The binder covers a mostly helical surface of a bacterial trigger factor C-terminal domain-containing protein, where hydrophobic side chains lie among charged and polar ones. All the structures and binding effects that follow come from computation, not from laboratory measurement.

Target sequence: MNDNNLTIPAEVQTFLEGMLQDAGMNLADDDMKTEMVKELYLRLDAYITSVVATALPQKHLDEFIKMNEEKRSREEVEQFLQDNMPHSKEVFAKAFSDFRSLYLGNVKKARDGAN

Starting nanobody: QVQLVESGGGLVQAGGSLRLSCAASGRLPSNRAMGWFRQAPGKERESVAAIGWELGLTHYADSVKGRFTISRDNSKNTVYLQMNSLKPEDTAVYYCAAMESIFQKDDEPENYWGQGTQVTVSS

Structure prediction before any mutation:
Amino acid sequence: MNDNNLTIPAEVQTFLEGMLQDAGMNLADDDMKTEMVKELYLRLDAYITSVVATALPQKHLDEFIKMNEEKRSREEVEQFLQDNMPHSKEVFAKAFSDFRSLYLGNVKKARDGAN
Amino acid sequence: QVQLVESGGGLVQAGGSLRLSCAASGRLPSNRAMGWFRQAPGKERESVAAIGWELGLTHYADSVKGRFTISRDNSKNTVYLQMNSLKPEDTAVYYCAAMESIFQKDDEPENYWGQGTQVTVSS
Repeated sequence: MNDNNLTIPAEVQTFLEGMLQDAGMNLADDDMKTEMVKELYLRLDAYITSVVATALPQKHLDEFIKMNEEKRSREEVEQFLQDNMPHSKEVFAKAFSDFRSLYLGNVKKARDGAN
Repeated sequence: QVQLVESGGGLVQAGGSLRLSCAASGRLPSNRAMGWFRQAPGKERESVAAIGWELGLTHYADSVKGRFTISRDNSKNTVYLQMNSLKPEDTAVYYCAAMESIFQKDDEPENYWGQGTQVTVSS
């Protein structure tokens, strides 16, 4: 499915492009690069969602789930998490770092297994 | 419409094991995180374990780390929760869920929840 309405924040775009470069993806074709970045963004979004669901205190989980269904703005969700999730900046930073490490590790493993 | 169906719950003695299954009856959007949640009587729902989309990233609540393992079988469209070394405090209704993402929502954002399966751990 083509999703031409996907908007990726510039900082996240740069992060994902750096990941592709570090994985050894020399993508001369802008359309291919764009599609790979979109796919990674969707995976990252799902991963962050799972991390937040686990890190958020139990008493705030139901409200978070409801906000997720209501298409609340990114700013509203970030403010909610800042207010209700201990160490939210550290949680996000670790999640991005772990996502990158797992992705690059999986790429290395696939290359090593293929010999 | 996607439906999630849990199975594998039951009564077990402390120290025992159970394996929960969550089968999806339709096609889930590829960007959904899958997870297990639980709710004990009189308590709020809590996250137990989550597994990311294709990469298989896993996360666990501190109370279950080392005892529970979440996994999935993409060919069967099924997520599992292996629960070992069960304790009475693990007693709850366990729910499987496919969660809408934080940043990029579908046109009709909906979290999908199973009906729940009872797990009872006796002393």

Numbering runs sequentially along each chain, without an antibody scheme. Mutations are always in the binder, and the residues they contact belong to the target. Each round is compared with the template, the best design so far.

## Round 1

We begin with A50→V in CDR2, and F103→M and N111→D in CDR3. A50 rests on target S50, F103 packs against D45, I48 and R74, and N111 hydrogen-bonds to E69. Might this variant bind more poorly?

Prediction: Yes, poorer binding is expected. No reliable pose emerges, so we cannot read the new contacts, though an aspartate beside target E69 could be repelled. We keep the starting design.

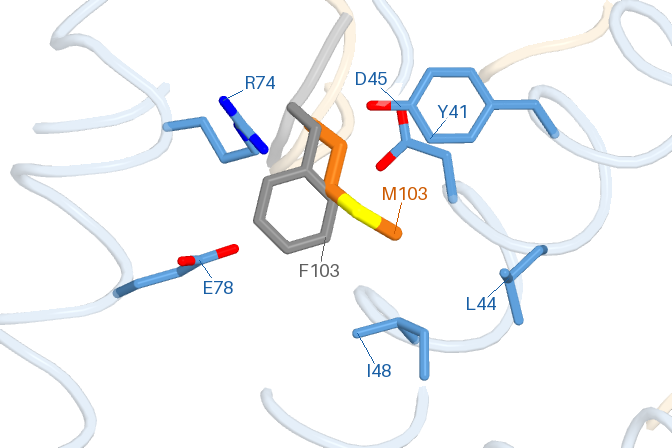
F103→M near target D45, I48 and R74, with the old side chain gray, the new one orange and target residues blue. Only one of the repeated predictions is pictured each time, with dashes for its possible hydrogen bonds; the description keeps to bonds found in a majority of the models.

## Round 2

Next come R32→L and A33→L in CDR1, with F103→L. R32 grazes target A46, A33 sits against S50, and F103 lies on D45, I48 and R74. Do they loosen the binder's hold?

Prediction: Yes, the modelled hold is reduced. The pose is again too uncertain to interpret, and no single mutation can be blamed.

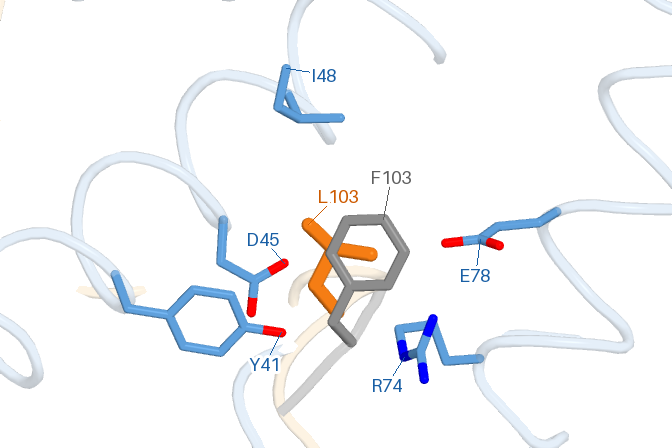
F103→L beside target D45, I48 and R74.

## Round 3

P109→S replaces a CDR3 proline that leans on target K71. Is this a better binder than the template?

Prediction: No, they are expected to be on par. Serine keeps the K71 contact and hydrogen-bonds to the backbone of N68, perhaps offsetting the lost rigidity. The template stays.

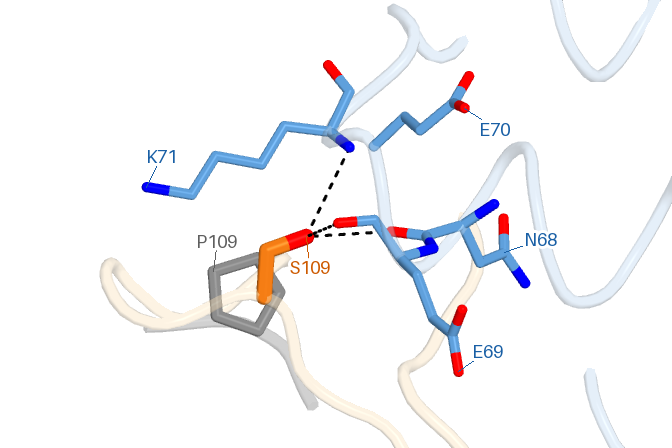
P109→S with target N68 and K71.

## Round 4

E100→P changes a CDR3 residue that makes a backbone hydrogen bond with target N68. Does it weaken or strengthen binding?

Prediction: It strengthens computed binding. That bond goes, but proline packs against F64, I65 and N68. A nonpolar ring probably suits this patch better than a charge, and may stiffen the loop. This becomes the template.

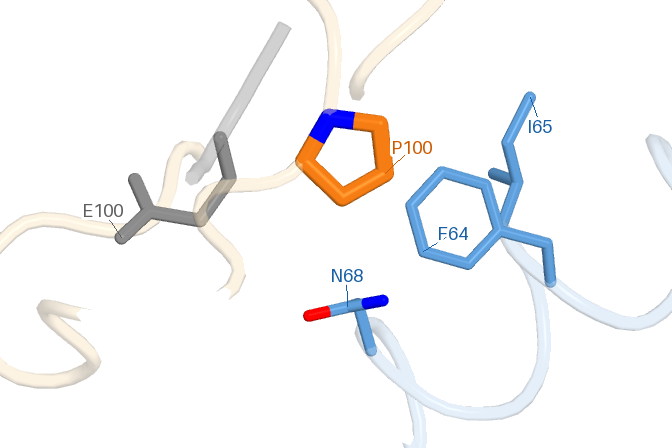
E100→P with target F64, I65 and N68.

## Round 5

Now take A50→E, L55→E and H59→Y, all in CDR2. A50 touches target S50, L55 covers F99 and L102, and H59 hydrogen-bonds to S50 while packing on V51 and T54. Should we expect poorer binding?

Prediction: Yes, much poorer. E50 only brushes the target, E55 makes no lasting contact, and Y59 retains just T54. Losing histidine's bond and packing may contribute, as may a charge at position 50.

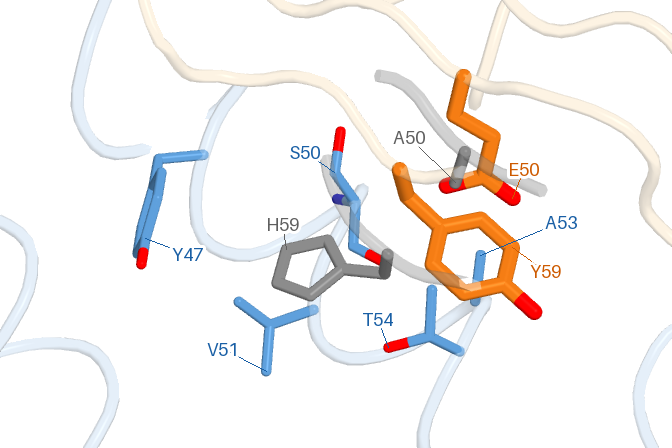
H59→Y and A50→E near target S50, V51 and T54.

## Round 6

E108→D shortens a CDR3 side chain that only skims target N68 and K71. Does the grip suffer?

Prediction: Yes, the modelled grip is weaker. D108 has no stable contact, while binder Y112 leaves target I65 and E69, and binder H59 loses its bond to S50. The cost may lie in these indirect shifts.

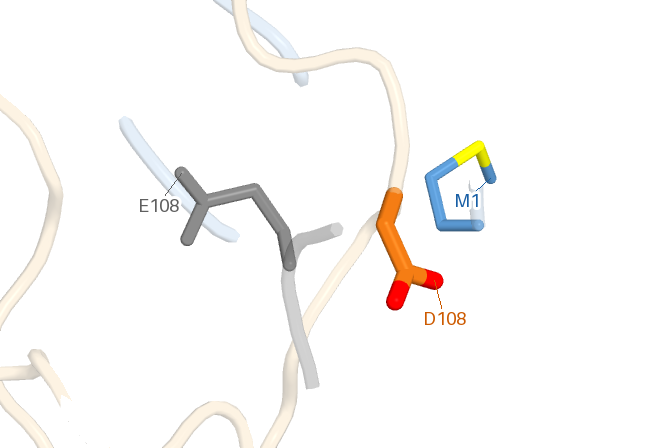
E108→D with target M1, the old binder laid onto the new pose.

## Round 7

Consider F103→I alone. In this template the ring packs on target Y41, L44 and D45, and its backbone bonds to D45. Does isoleucine make a better binder?

Prediction: No, it is expected to make a poorer one. It keeps the backbone bond but trades L44 for L42. Branching close to the backbone may fit awkwardly here, though the contacts do not settle the matter.

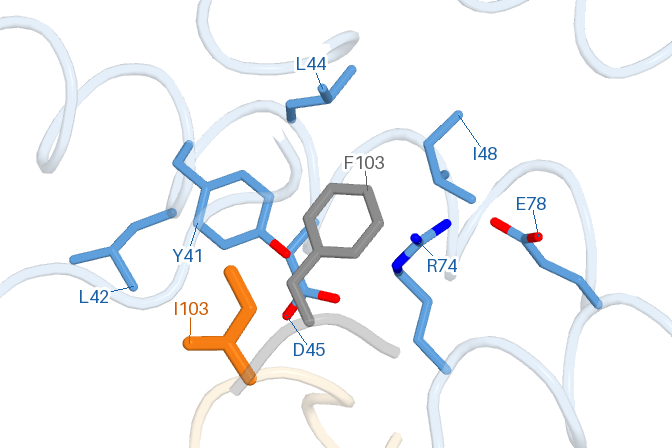
F103→I among target Y41, L42, L44 and D45.

## Round 8

This round combines L55→D, S101→G and F103→L. L55 lies on target F99 and L102, S101 hydrogen-bonds to D45, and F103 meets Y41, L44 and D45. Is binding weakened or strengthened?

Prediction: Strengthened, in the model. L103 preserves the ring's contacts and adds R74, while G101 hardly touches the target and D55 has no steady partner. Binder S30 and N31 gain hydrogen bonds to target E39 and D45, respectively. Glycine may help the loop settle, but we cannot divide the credit. All three mutations enter the template.

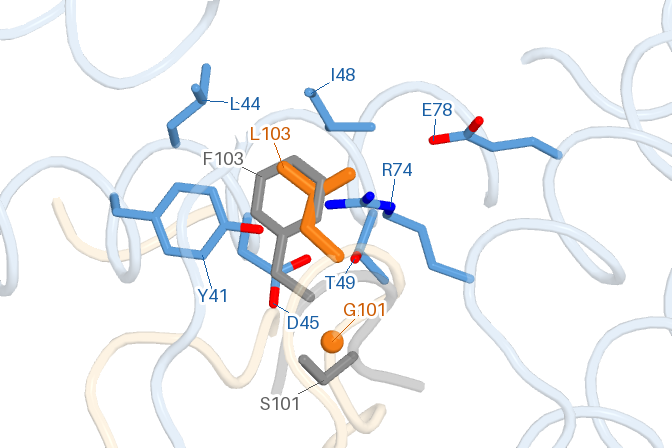
F103→L and S101→G near target Y41, D45, T49 and R74.

## Round 9

We try S30→T, N31→M and L103→H. S30 bonds to target E39, N31 bonds to D45 and touches L42, and L103 packs against Y41, L44, D45 and R74. Might binding be poorer?

Prediction: Yes, it is expected to be far poorer. Both CDR1 hydrogen bonds disappear, M31 moves to R43, and H103 retains only D45. Lost polar bonds and lost packing probably add together.

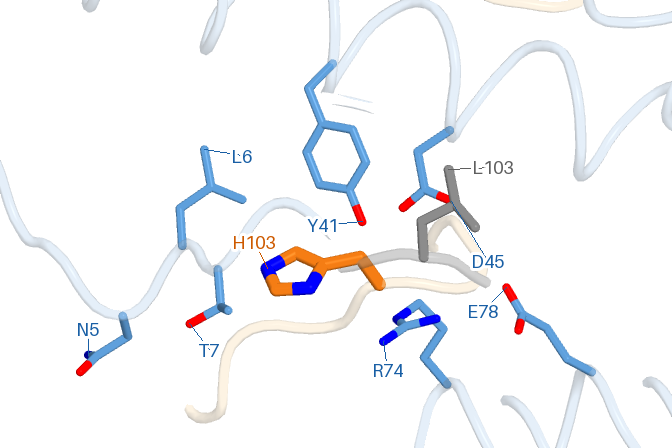
L103→H near target Y41, D45 and R74.

## Round 10

I102→Q alters a CDR3 residue nestled against target T49, V52, F64 and V77, with backbone bonds to D45 and T49. Does it reduce the hold?

Prediction: Yes, the computed hold slackens. Glutamine keeps the backbone bonds and adds a hydrogen bond to N68, but loses V52. That bond apparently cannot pay for putting an amide in a hydrophobic pocket.

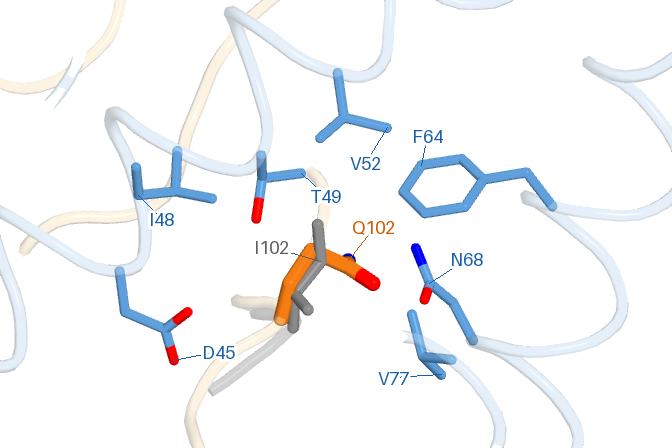
I102→Q among target T49, V52, F64, N68 and V77.

## Round 11

E110→Q removes a CDR3 charge that lies just within reach of target E69. Is the result a better binder?

Prediction: No, it should be a poorer one. Q110 touches E69 just as lightly, so local contacts offer no explanation. Farther away, binder S30 and N31 lose their hydrogen bonds to the target.

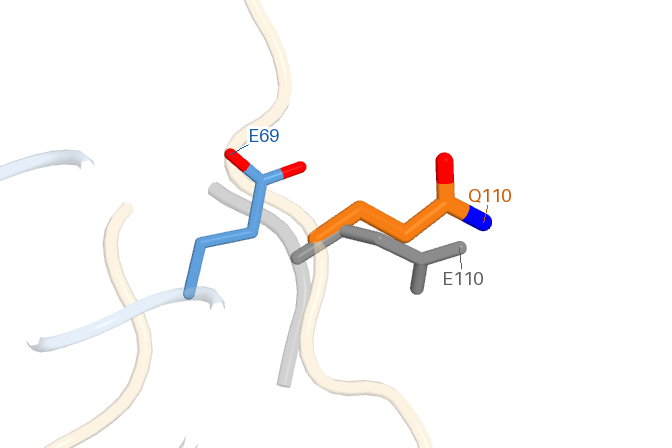
E110→Q beside target E69.

## Round 12

Here we have L57→V, I102→F and L103→H. L57, in CDR2, covers target Y47, F99 and L102; I102 fills the pocket at V52 and F64; L103 lies along Y41 and D45. Do they weaken or strengthen binding?

Prediction: They greatly weaken modelled binding. V57 no longer reaches F99, and H103 shifts to L6 and L42. F102 leaves V52 and F64 for I48 and L81, losing the backbone bond to T49. The pocket may need the right shape as well as hydrophobicity.

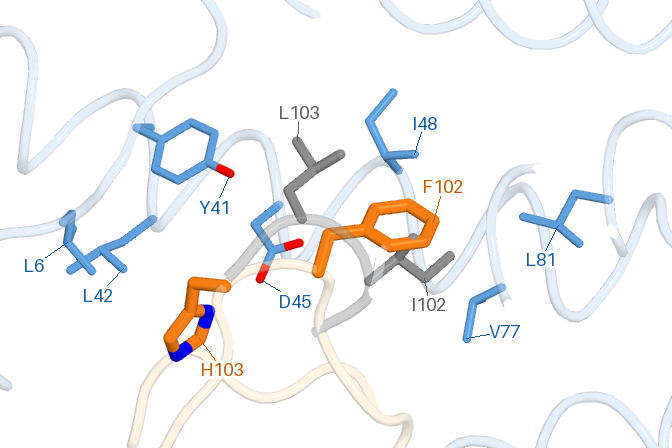
I102→F and L103→H near target L6, L42, I48 and L81.

## Round 13

A33→R, A50→Y and G52→L enlarge small CDR1 and CDR2 residues. A33 touches target A46, T49 and S50, A50 rests on S50, and G52 skims A46, Y47 and S50. Would you expect poorer binding?

Prediction: Yes, far poorer. R33 meets T49 and S50, Y50 extends to A53 and T54, and L52 packs on A46 and Y47, yet binder S30 and N31 lose contacts. The combined bulk probably props the binder away from the helix.

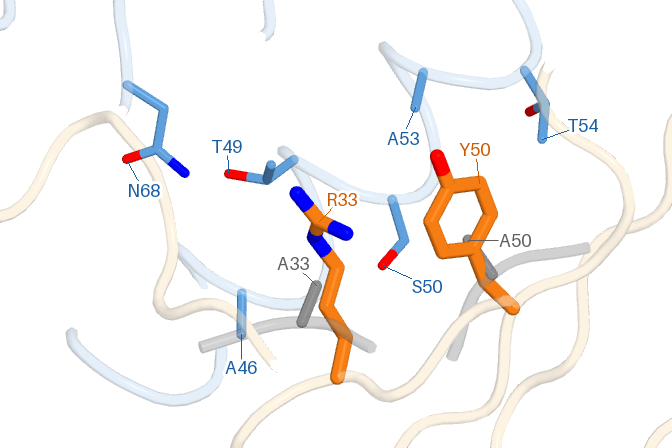
A33→R and A50→Y near target T49, S50, A53 and T54.

## Round 14

Next are A50→R, L103→E and D107→T. A50 faces target S50, L103 packs by Y41 and D45, and D107 in CDR3 grazes K71. Is the hold reduced?

Prediction: Yes, the expected hold is much reduced, and no trustworthy pose is found. Arginine may crowd S50 and glutamate may repel D45, but both ideas are conjecture.

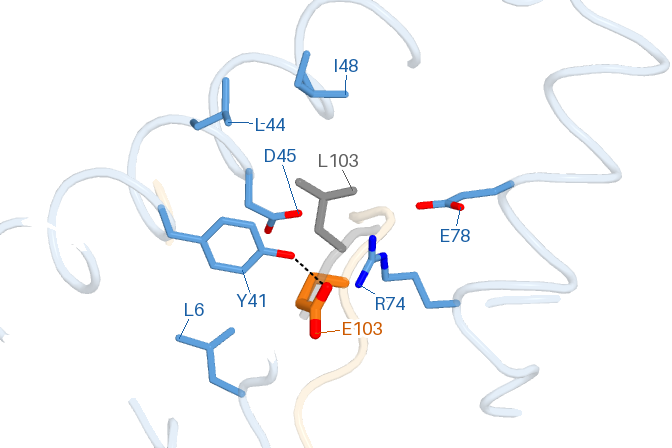
L103→E near target Y41, D45 and R74.

## Round 15

K105→R swaps one positive CDR3 residue for another. The lysine bonds to the backbone of target R72 and packs on S73. Does arginine give a better binder?

Prediction: Yes, the computed binding is better. R105 keeps both contacts, bonds to N68 and packs on R74; binder N111 also gains a bond to N68. The broad guanidinium group probably bridges partners that lysine cannot. We carry it forward.

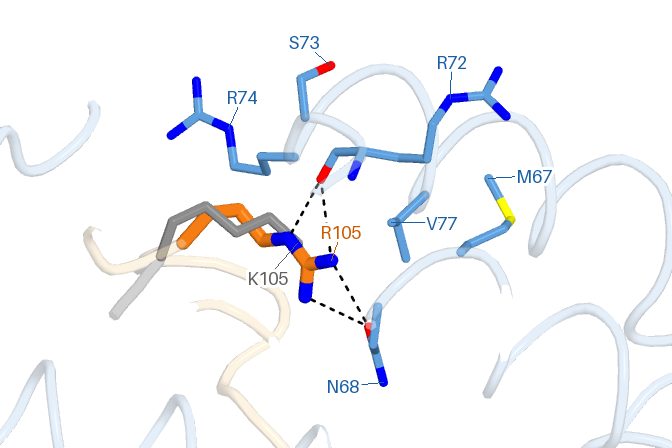
K105→R with target N68, R72, S73 and R74.

## Round 16

G101→H adds a side chain where glycine lightly touches target D45 and T49. Will binding weaken or strengthen?

Prediction: It is expected to weaken sharply. Histidine packs on D45, while binder N31 loses its bond and packing there. This spot, which has held serine and glycine, seems too tight for a ring.

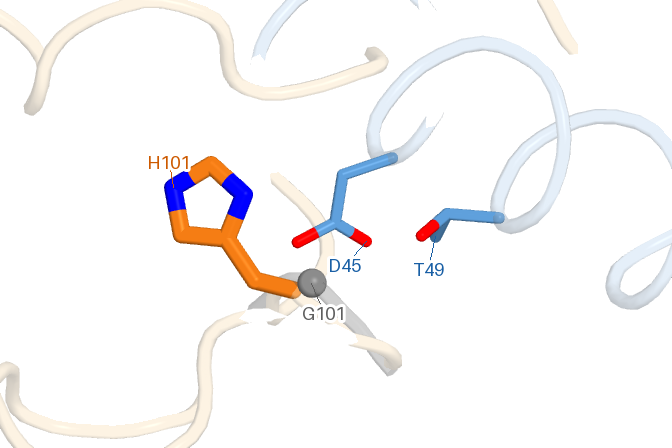
G101→H with target D45 and T49.

## Round 17

Q104→V changes a CDR3 residue that packs on target L6 and bonds to D45 through its backbone. Might it bind more poorly?

Prediction: No, binding should be similar. Valine keeps both interactions and adds packing on Y41, L42 and D45. The backbone bond may matter more than the side chain. The template keeps glutamine.

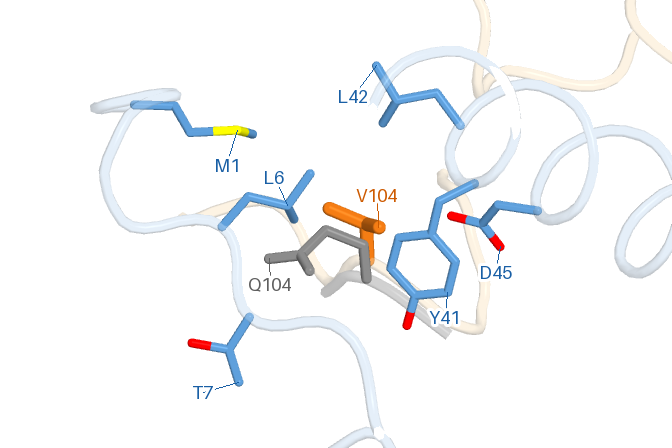
Q104→V among target L6, Y41, L42 and D45.

## Round 18

Now G52→T and L57→F accompany Q104→V. G52 skims target A46, Y47 and S50, L57 currently packs only on Y47, and Q104 contacts L6 and D45. Does the hold loosen?

Prediction: No, the modelled hold becomes firmer. T52 packs on A46 and Y47, F57 spans Y47, F99 and L102, and V104 adds Y41 and L42. Since valine alone made no clear difference, fuller CDR2 packing is the likelier cause. All three join the template.

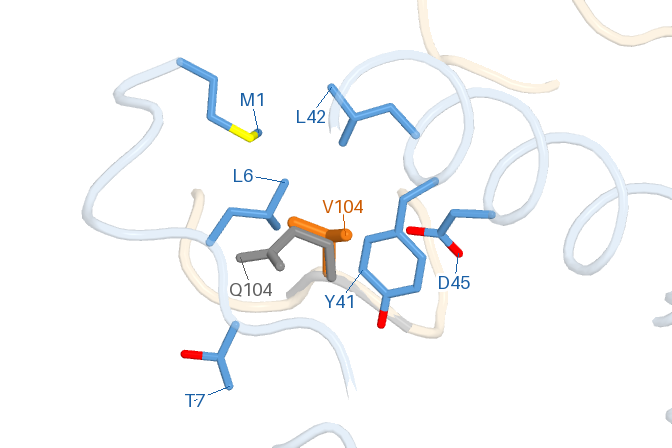
Q104→V near target L6, Y41 and L42.

## Round 19

Consider F57→T, I102→R and L103→Y. F57 covers target Y47, F99 and L102; I102 contacts T49, V52, F64, V77 and L81; L103 meets Y41, D45 and I48. Is this a better binder?

Prediction: No, it should be far poorer. T57 retains only Y47, R102 packs only on V77 and loses the backbone bond to T49, and Y103 trades I48 for R74. Stripping two hydrophobic patches probably accounts for much of the loss.

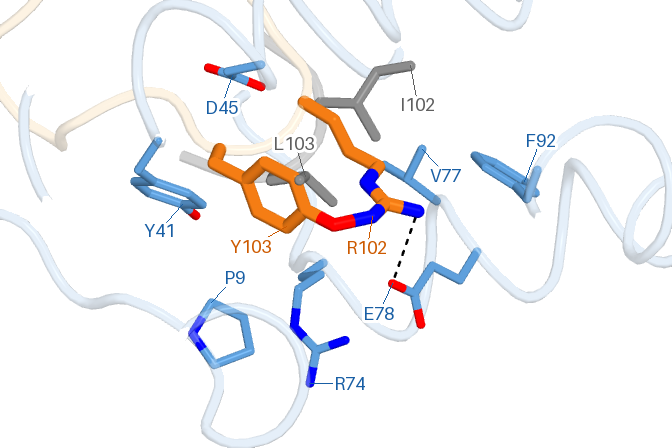
I102→R and L103→Y near target Y41, D45, R74 and V77.

## What this target wants

The best design comes from round 18 and carries G52→T, L55→D, L57→F, E100→P, S101→G, F103→L, Q104→V and K105→R. Its modelled interface is confident, and it is predicted to bind far better than the start.

Final sequence: QVQLVESGGGLVQAGGSLRLSCAASGRLPSNRAMGWFRQAPGKERESVAAITWEDGFTHYADSVKGRFTISRDNSKNTVYLQMNSLKPEDTAVYYCAAMPGILVRDDEPENYWGQGTQVTVSS

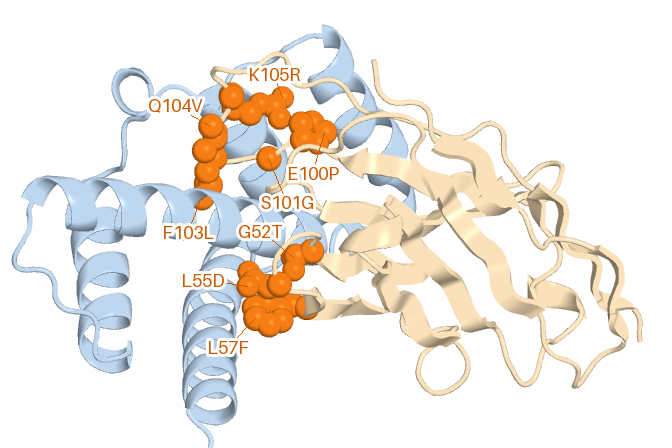
The final complex, target pale blue and binder pale orange, with side chains that differ from the start as orange spheres.

The predictions favor a CDR3 whose backbone at positions 102 to 104 bonds to target D45. Binder position 102 suits isoleucine, seated among target T49, V52, F64, V77 and L81. Around it, they favor proline at 100, a tiny residue at 101, leucine or phenylalanine at 103, and arginine at 105 to bridge target N68 and R72. Position 104 accepts glutamine or valine.

In CDR2, the favored combination has threonine at 52, phenylalanine at 57 over target Y47, F99 and L102, and histidine at 59 bonding to Y47 and S50. Binder D55 ends up in a salt bridge with target R43. The framework contributes too, with binder R45 pairing with target D62, and F37 and W113 covering target L61 and I65.

The predictions discourage bulk at binder position 101, glutamine at 102, isoleucine at 103, and the small changes E108→D and E110→Q. Larger residues at 33 and 50, a ring or charge at 102, and polar residues at 103 also look unfavorable, although these appear only alongside other mutations.